# Interface swaps in a minibinder against a Paracoccaceae CHAP domain-containing protein

The target was a CHAP domain-containing protein from Paracoccaceae.

Target sequence: MSAPAPSSFNPVLQAKAIAEAKDKQARGIRVWCVPFARTASGIDLRGNAGTWWNAAKGVYYRGKAPEEGAVMVFAPHSSSRLGHVAVVSEVVSERKVLIDHANWQRSKISLKMPVIDVSANNDWSRVQVEGTPGVMGNARPMHGFVYPRKIGAASDAAQS

Starting binder: QSLEEQLEDVEAQMQNAQEQLDELEANPSAANAEQIRRLRRMLKRLDAREEEILRRMEAEARQ

In silico complex, binder last:
Amino acid sequence: MSAPAPSSFNPVLQAKAIAEAKDKQARGIRVWCVPFARTASGIDLRGNAGTWWNAAKGVYYRGKAPEEGAVMVFAPHSSSRLGHVAVVSEVVSERKVLIDHANWQRSKISLKMPVIDVSANNDWSRVQVEGTPGVMGNARPMHGFVYPRKIGAASDAAQS
Amino acid sequence: QSLEEQLEDVEAQMQNAQEQLDELEANPSAANAEQIRRLRRMLKRLDAREEEILRRMEAEARQ
Repeated sequence: MSAPAPSSFNPVLQAKAIAEAKDKQARGIRVWCVPFARTASGIDLRGNAGTWWNAAKGVYYRGKAPEEGAVMVFAPHSSSRLGHVAVVSEVVSERKVLIDHANWQRSKISLKMPVIDVSANNDWSRVQVEGTPGVMGNARPMHGFVYPRKIGAASDAAQS
Repeated sequence: QSLEEQLEDVEAQMQNAQEQLDELEANPSAANAEQIRRLRRMLKRLDAREEEILRRMEAEARQ
């Protein structure tokens, strides 16, 4: 067994996000992906999911590799102009993760949903989501991952 | 504008209105009461609009 890898996944934040979403469901209030991802990841971004990639620039570290606790940012496209965001709850392999998110199905919470990287170069630029068990969706464009670490939080922000 | 685009526009407005309402209800004050009522009315109208769009999309899928 290898040594534990560092992980940004926070089960306390995830439990809080689930509780908040379930409270809204019980009250008949719609559940959306952005508030869920914000609470579950601690990444304090707002606005439509499709804007998160650019909004994170210069504020949070971003990258093309999955990490537990990072936010996967789906790119907008012609039939999904708002985009989507989800939290990586497990990195399974070089091309497979599980995500925790909301509103993939209207107003529902989904945990451990599989996502497969189908890009030619393993850069996660195109993915397929297994939204129904055993059924992979169409390939979708993906910007990348926003990590829950602010730029300059350690060395660069020393004297702020 | 396609029904899918109309649906996404309505849902974007619903999400924005709900976030504003959540923030106001978490920090209640008498000064916010009018805006809370306005946001609740807006969300009711948007919900009805969303339902109408969904009905139209279902009807088109059956043809």

All structures and outcomes described here were computed from models of the binding interface, not measured.

## Binder positions facing target Ile29, Arg30 and Arg81

In round 1, binder Gln18 to Met made the modelled interface deteriorate sharply. The glutamine, on the first helix, had rested against target Ile29, whereas the methionine variant could not be placed reliably on the target. Methionine might seem a natural partner for isoleucine, so the result suggested a role for the polar amide that its contact did not reveal.

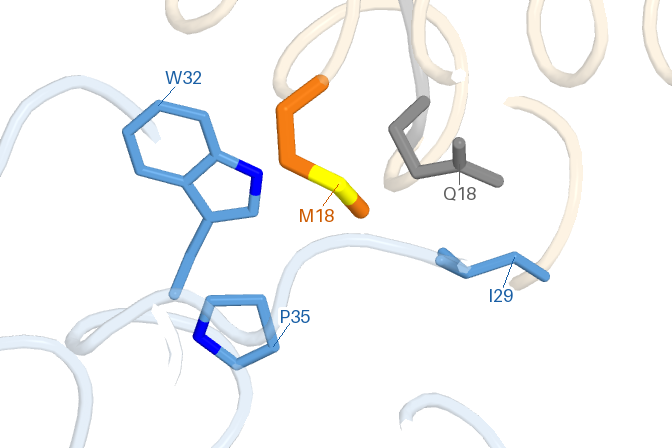
Binder Gln18 to Met, with the old side chain in gray, the new one in orange, and target Ile29, Trp32 and Pro35 in blue. Only one of the repeated predictions is pictured each time, with dashes for its possible hydrogen bonds; a bond that most other predictions lack is treated as absent in the text.

Round 2 swapped binder Glu50 to Gln, and the variant was predicted to bind far worse. From the second helix, Glu50 had formed salt bridges with target Arg30 and Arg106; with glutamine, no dependable complex emerged. The two side chains are similar in shape, which pointed to the lost negative charge as the cause.

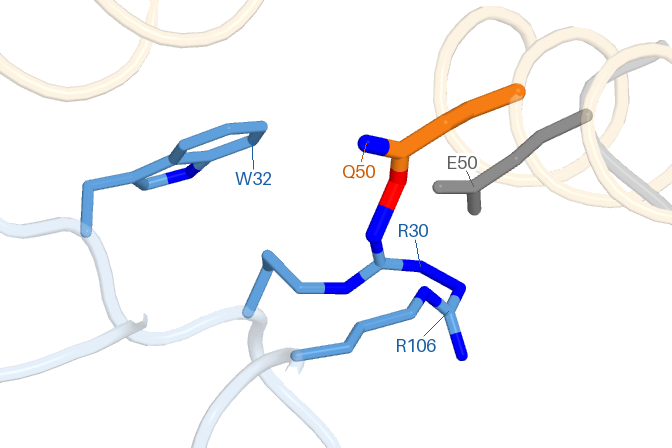
Binder Glu50 to Gln, beside target Arg30, Trp32 and Arg106.

With binder Glu8 to Ala in round 3, the modelled interface improved. The glutamate had lain against target Arg81 and formed a salt bridge with it. Alanine still touched Arg81 and also met target Leu82, while binder Gln18 lost contact with target Ile29. A small nonpolar group may suit this spot better than an ion pair, which is costly to strip of water. This variant replaced the starting design as the parent, the best design so far.

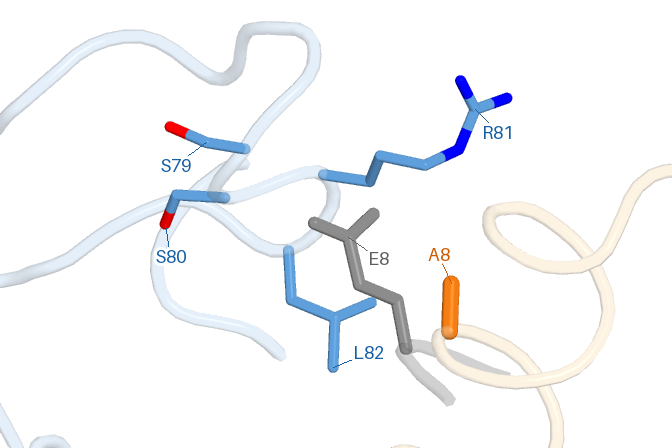
Binder Glu8 to Ala, with target Ser79, Ser80, Arg81 and Leu82.

## The first helix opposite target Lys24, Arg27 and Arg38

Binder Glu19 to Tyr, in round 4, was predicted to bind worse than the parent. Salt bridges to target Arg38 and Arg46 gave way to a contact with target Gly47. Packing by the neutral ring apparently did not make up for the lost charge pairing.

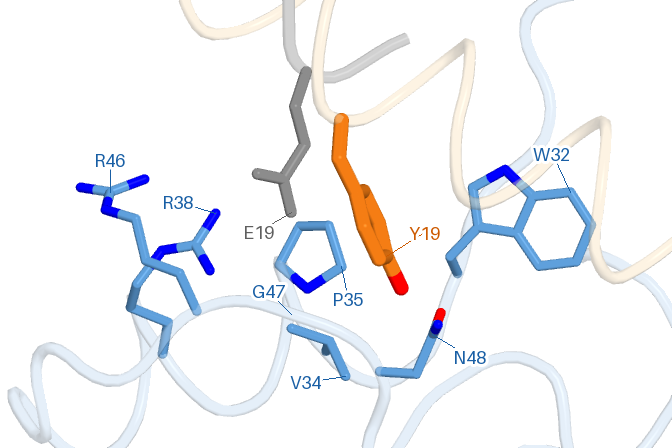
Binder Glu19 to Tyr, among target residues including Arg38, Arg46 and Gly47.

Round 5, binder Glu25 to Thr, left the modelled interface about as good as before. Glu25 had paired with target Arg27, and threonine made no lasting contact with the target. That salt bridge therefore appeared dispensable.

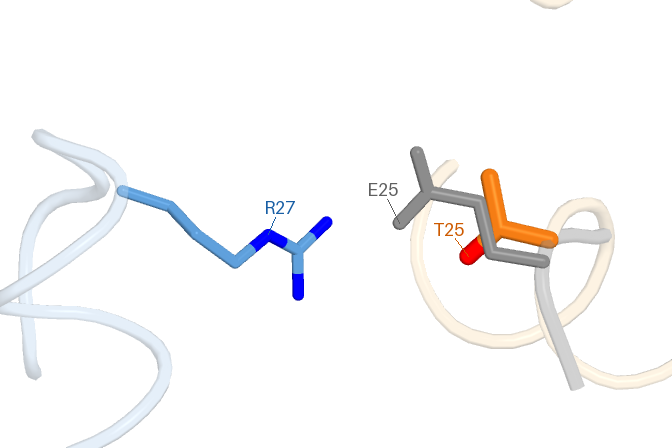
Binder Glu25 to Thr, near target Arg27.

When round 6 changed binder Glu25 to Tyr, the modelled interface deteriorated. Tyrosine also gave up the bridge to target Arg27 without finding a stable partner. Since threonine had lost the same bridge at no cost, the contacts did not explain the decline.

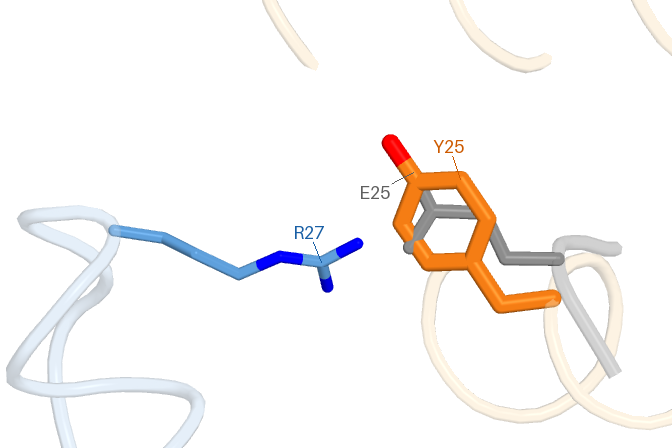
Binder Glu25 to Tyr, near target Arg27.

In round 7, binder Glu19 to Lys gave a design predicted to bind far worse. The parent's glutamate had bridged to target Arg38 and Arg46, but the variant had no well-defined binding position. A positive charge facing these arginines probably turned attraction into repulsion.

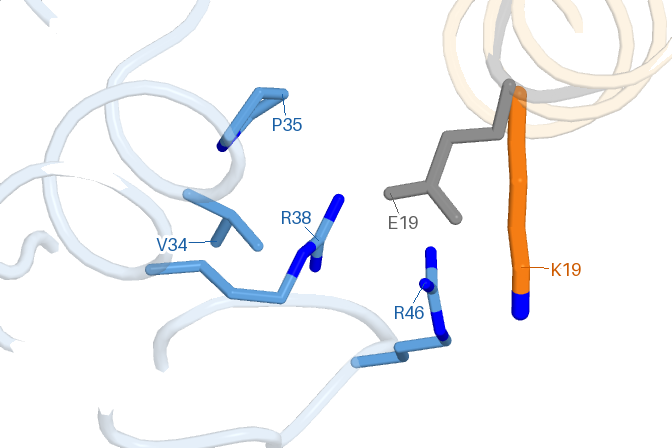
Binder Glu19 to Lys, laid onto the parent's pose, with target Val34, Pro35, Arg38 and Arg46.

The swap of binder Asp22 to Lys in round 8 caused a steep deterioration of the modelled interface. Asp22 had formed a salt bridge with target Lys24, and the variant's placement was uncertain. Setting one lysine opposite another likely created a similar conflict of charges.

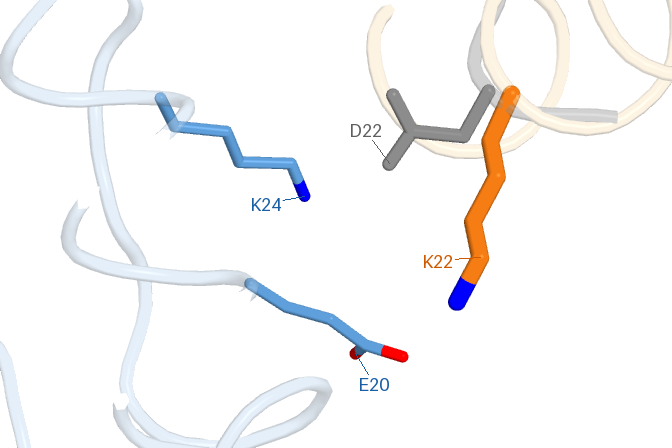
Binder Asp22 to Lys, laid onto the parent's pose, with target Glu20 and Lys24.

Round 9 took binder Glu25 to Gln, with little change in predicted binding. The bridge to target Arg27 disappeared with no persistent contact in its place, and binder Gln18 regained its contact with target Ile29. As with threonine, a neutral polar residue seemed sufficient here. The parent was retained.

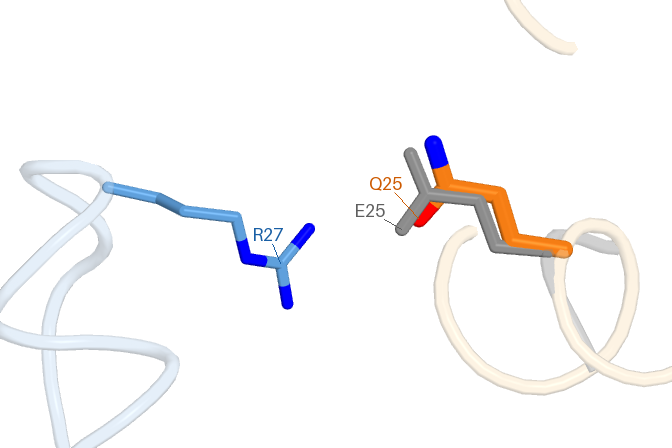
Binder Glu25 to Gln, near target Arg27.

## The surface around target Trp32 and Asn48

After binder Ala12 to Asn in round 10, the design was predicted to bind about as well as the parent. Alanine had only grazed target Asn48 and Leu82, whereas asparagine formed a hydrogen bond to Asn48. That bond may merely have repaid the cost of taking the amide out of water, and the swap was not kept.

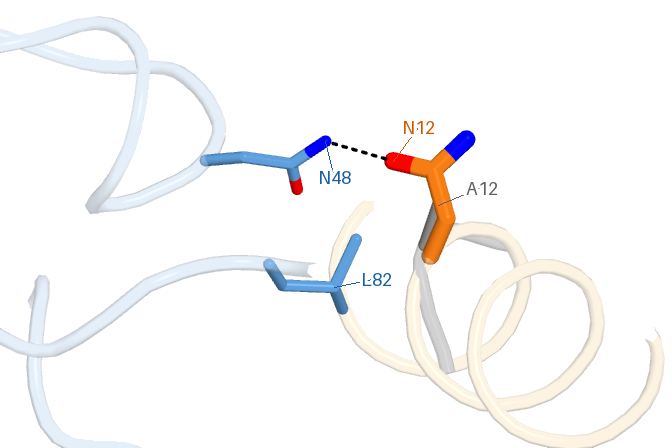
Binder Ala12 to Asn, with target Asn48 and Leu82.

Round 11 swapped binder Gln15 to Phe, and the modelled interface improved greatly. Glutamine had leaned on target Trp32 alone, but the phenyl ring lay against Trp32, Val34, Gly47 and Asn48. Elsewhere, binder Leu54 gained contact with target Arg106, and binder Glu19 lost its bridge to target Arg46. The flat, nonpolar ring probably covered a patch that glutamine had left poorly filled. The design carrying Ala8 and Phe15 became the parent.

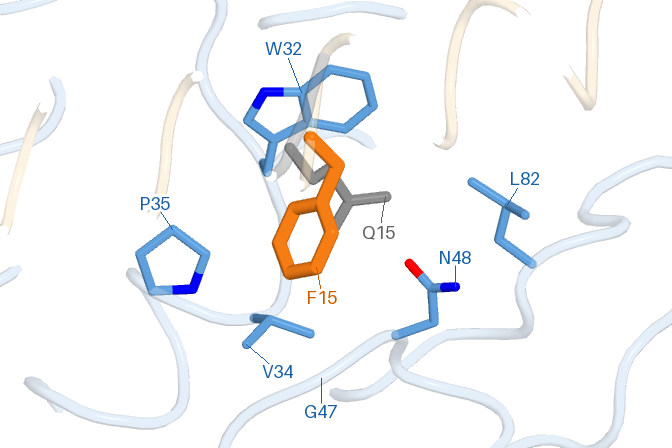
Binder Gln15 to Phe, among target residues including Trp32, Val34, Gly47 and Asn48.

## Contacts with target Arg38, Gly47 and Arg106

Binder Glu19 to Asn, in round 12, was predicted to bind much worse than this parent. Glu19 had kept its salt bridge to target Arg38, and the shorter, neutral asparagine yielded no trustworthy arrangement of the complex. Even with Phe15 in place, the binder seemed to depend on this glutamate.

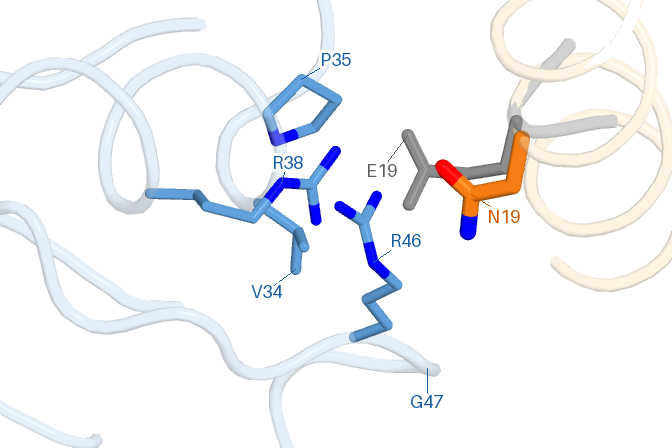
Binder Glu19 to Asn, with target residues including Arg38, Arg46 and Gly47.

In round 13, binder Phe15 to Tyr made the modelled interface deteriorate severely. Tyrosine preserved the ring's contacts with target Trp32, Val34, Gly47 and Asn48, reached Pro35, and formed a hydrogen bond to the Gly47 backbone. These added contacts gave no account of the loss. The hydroxyl may have crowded the site, or cost more to bury than its bond returned.

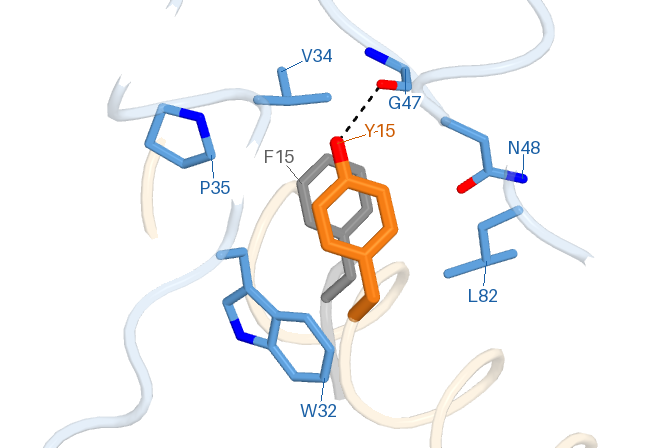
Binder Phe15 to Tyr, with target residues including Trp32, Pro35 and Gly47.

Changing binder Leu54 to Met in round 14 left predicted binding essentially level, and the parent stood. Both side chains rested against target Arg106, suggesting that either hydrophobic shape could serve. Binder Glu11 lost its salt bridge to that arginine without an evident penalty.

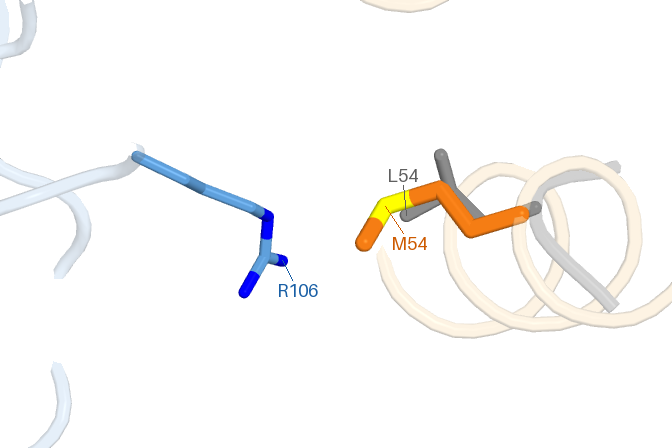
Binder Leu54 to Met, beside target Arg106.

With binder Glu19 to Asp in round 15, the design was predicted to bind far worse. Aspartate kept the bridge to target Arg38 and added both a salt bridge and a backbone hydrogen bond to target Arg46, so the contacts alone did not explain the result. The shorter side chain may have drawn the helix into a less favorable position. Together with the tyrosine, lysine and asparagine variants, this implied that both charge and reach mattered.

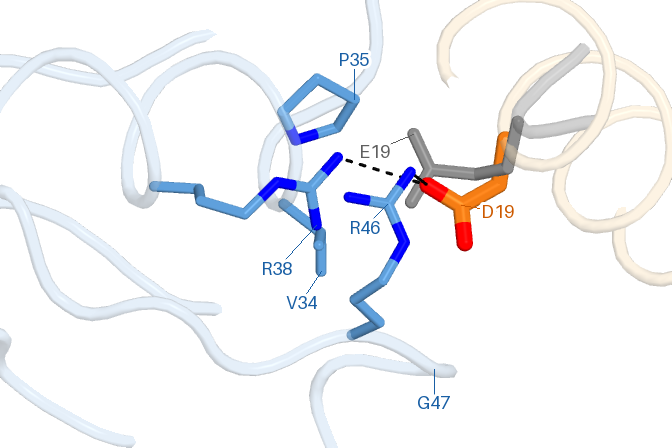
Binder Glu19 to Asp, with target residues including Arg38 and Arg46.

## The binder residues surrounding target Trp32

Round 16 changed binder Phe15 to Asn, and the modelled interface deteriorated drastically. The ring had spanned target Trp32, Val34, Gly47 and Asn48, while the variant found no convincing seat on the target. Asparagine was presumably too small and polar to cover that surface.

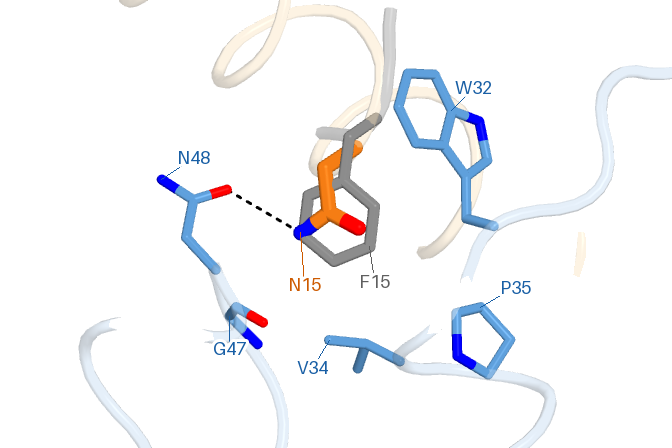
Binder Phe15 to Asn, with target Trp32, Val34, Pro35, Gly47 and Asn48.

Binder Phe15 to Glu, in round 17, was also predicted to bind far worse. Glutamate stayed against target Trp32 and formed a hydrogen bond to Asn48, but the ring's packing with Val34, Gly47 and Asn48 was gone. Binder Glu11 also lost its bridge to target Arg106. Glutamine, tyrosine, asparagine and glutamate all fell well short of phenylalanine, consistent with a preference for a wholly nonpolar ring.

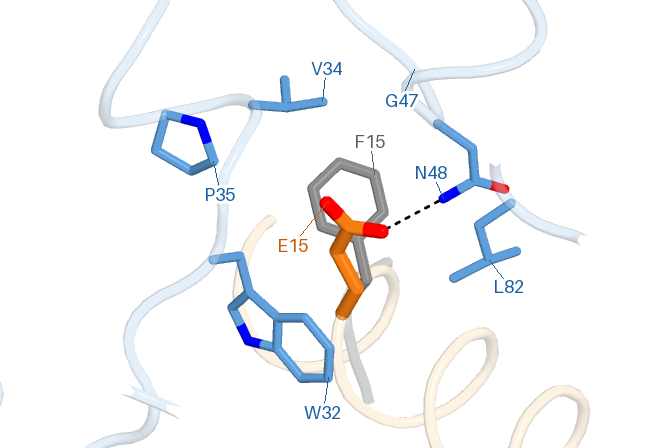
Binder Phe15 to Glu, with target residues including Trp32, Val34 and Asn48.

The round 18 swap, binder Gln18 to Leu, brought a large deterioration of the modelled interface. In this parent Gln18 lay against target Trp32, and with leucine the binder could not be positioned with any certainty. Methionine had behaved likewise, again suggesting a need for polarity, although the contacts did not show why.

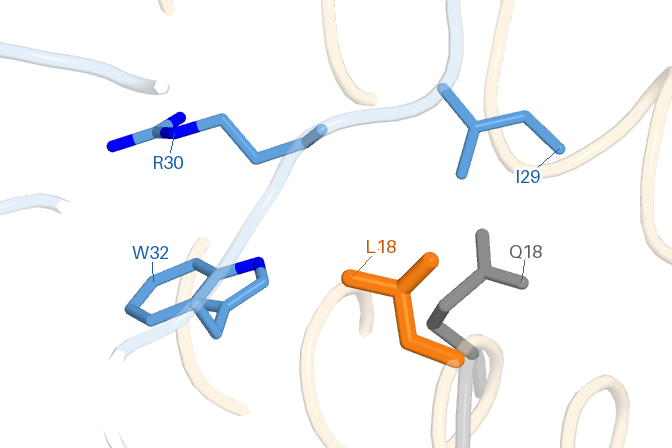
Binder Gln18 to Leu, with target Ile29, Arg30 and Trp32.

In round 19, binder Glu11 to Lys made no appreciable difference to predicted binding. Lysine maintained the contact with target Trp32 but gave up salt bridges to target Arg30 and Arg106, and binder Leu54 lost touch with Arg106. The aliphatic stem against the tryptophan may have mattered more than the charge, perhaps because binder Glu50 could pair with the same arginines. The swap was not carried forward.

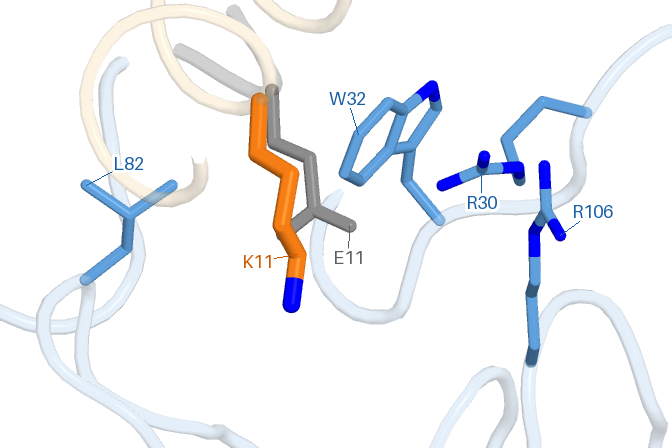
Binder Glu11 to Lys, with target Arg30, Trp32, Leu82 and Arg106.

## The interface as a whole

The best design came from round 11 and combined Glu8 to Ala with Gln15 to Phe. Its interface was modelled with confidence, and it was predicted to bind far better than the starting binder.

Final binder: QSLEEQLADVEAQMFNAQEQLDELEANPSAANAEQIRRLRRMLKRLDAREEEILRRMEAEARQ

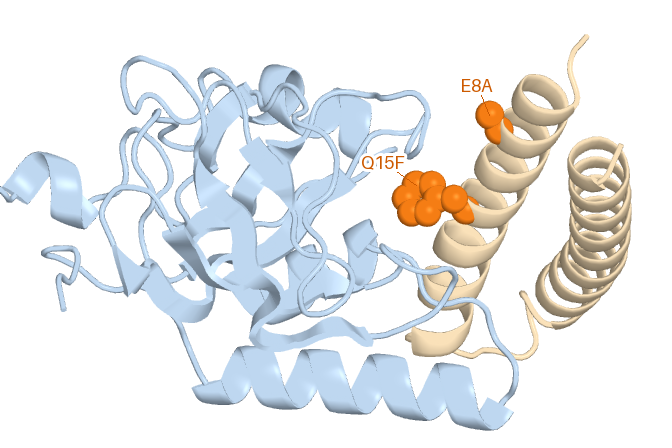
The whole final complex, with the target in pale blue, the binder in pale orange, and the changed binder side chains, Ala8 and Phe15, as orange spheres.

The predictions favored a binder with nonpolar packing supported by specific acidic residues. The largest gain came from phenylalanine at binder position 15, against target Trp32, Val34, Gly47 and Asn48, and a smaller one from alanine at position 8 beside target Arg81. The models also favored keeping binder Glu19 opposite target Arg38, Asp22 opposite target Lys24, and Glu50 opposite target Arg30 and Arg106, along with the polar binder Gln18. There was more latitude at binder positions 11, 12, 25 and 54, which respectively tolerated lysine, asparagine, threonine or glutamine, and methionine.

The predictions argued against polar groups at binder position 15, even the hydroxyl of tyrosine, and against methionine or leucine at 18 and tyrosine at 25. They also disfavored reversing the charge at 19 or 22, neutralizing it at 19 or 50, and shortening Glu19 to Asp, even though that swap added polar contacts.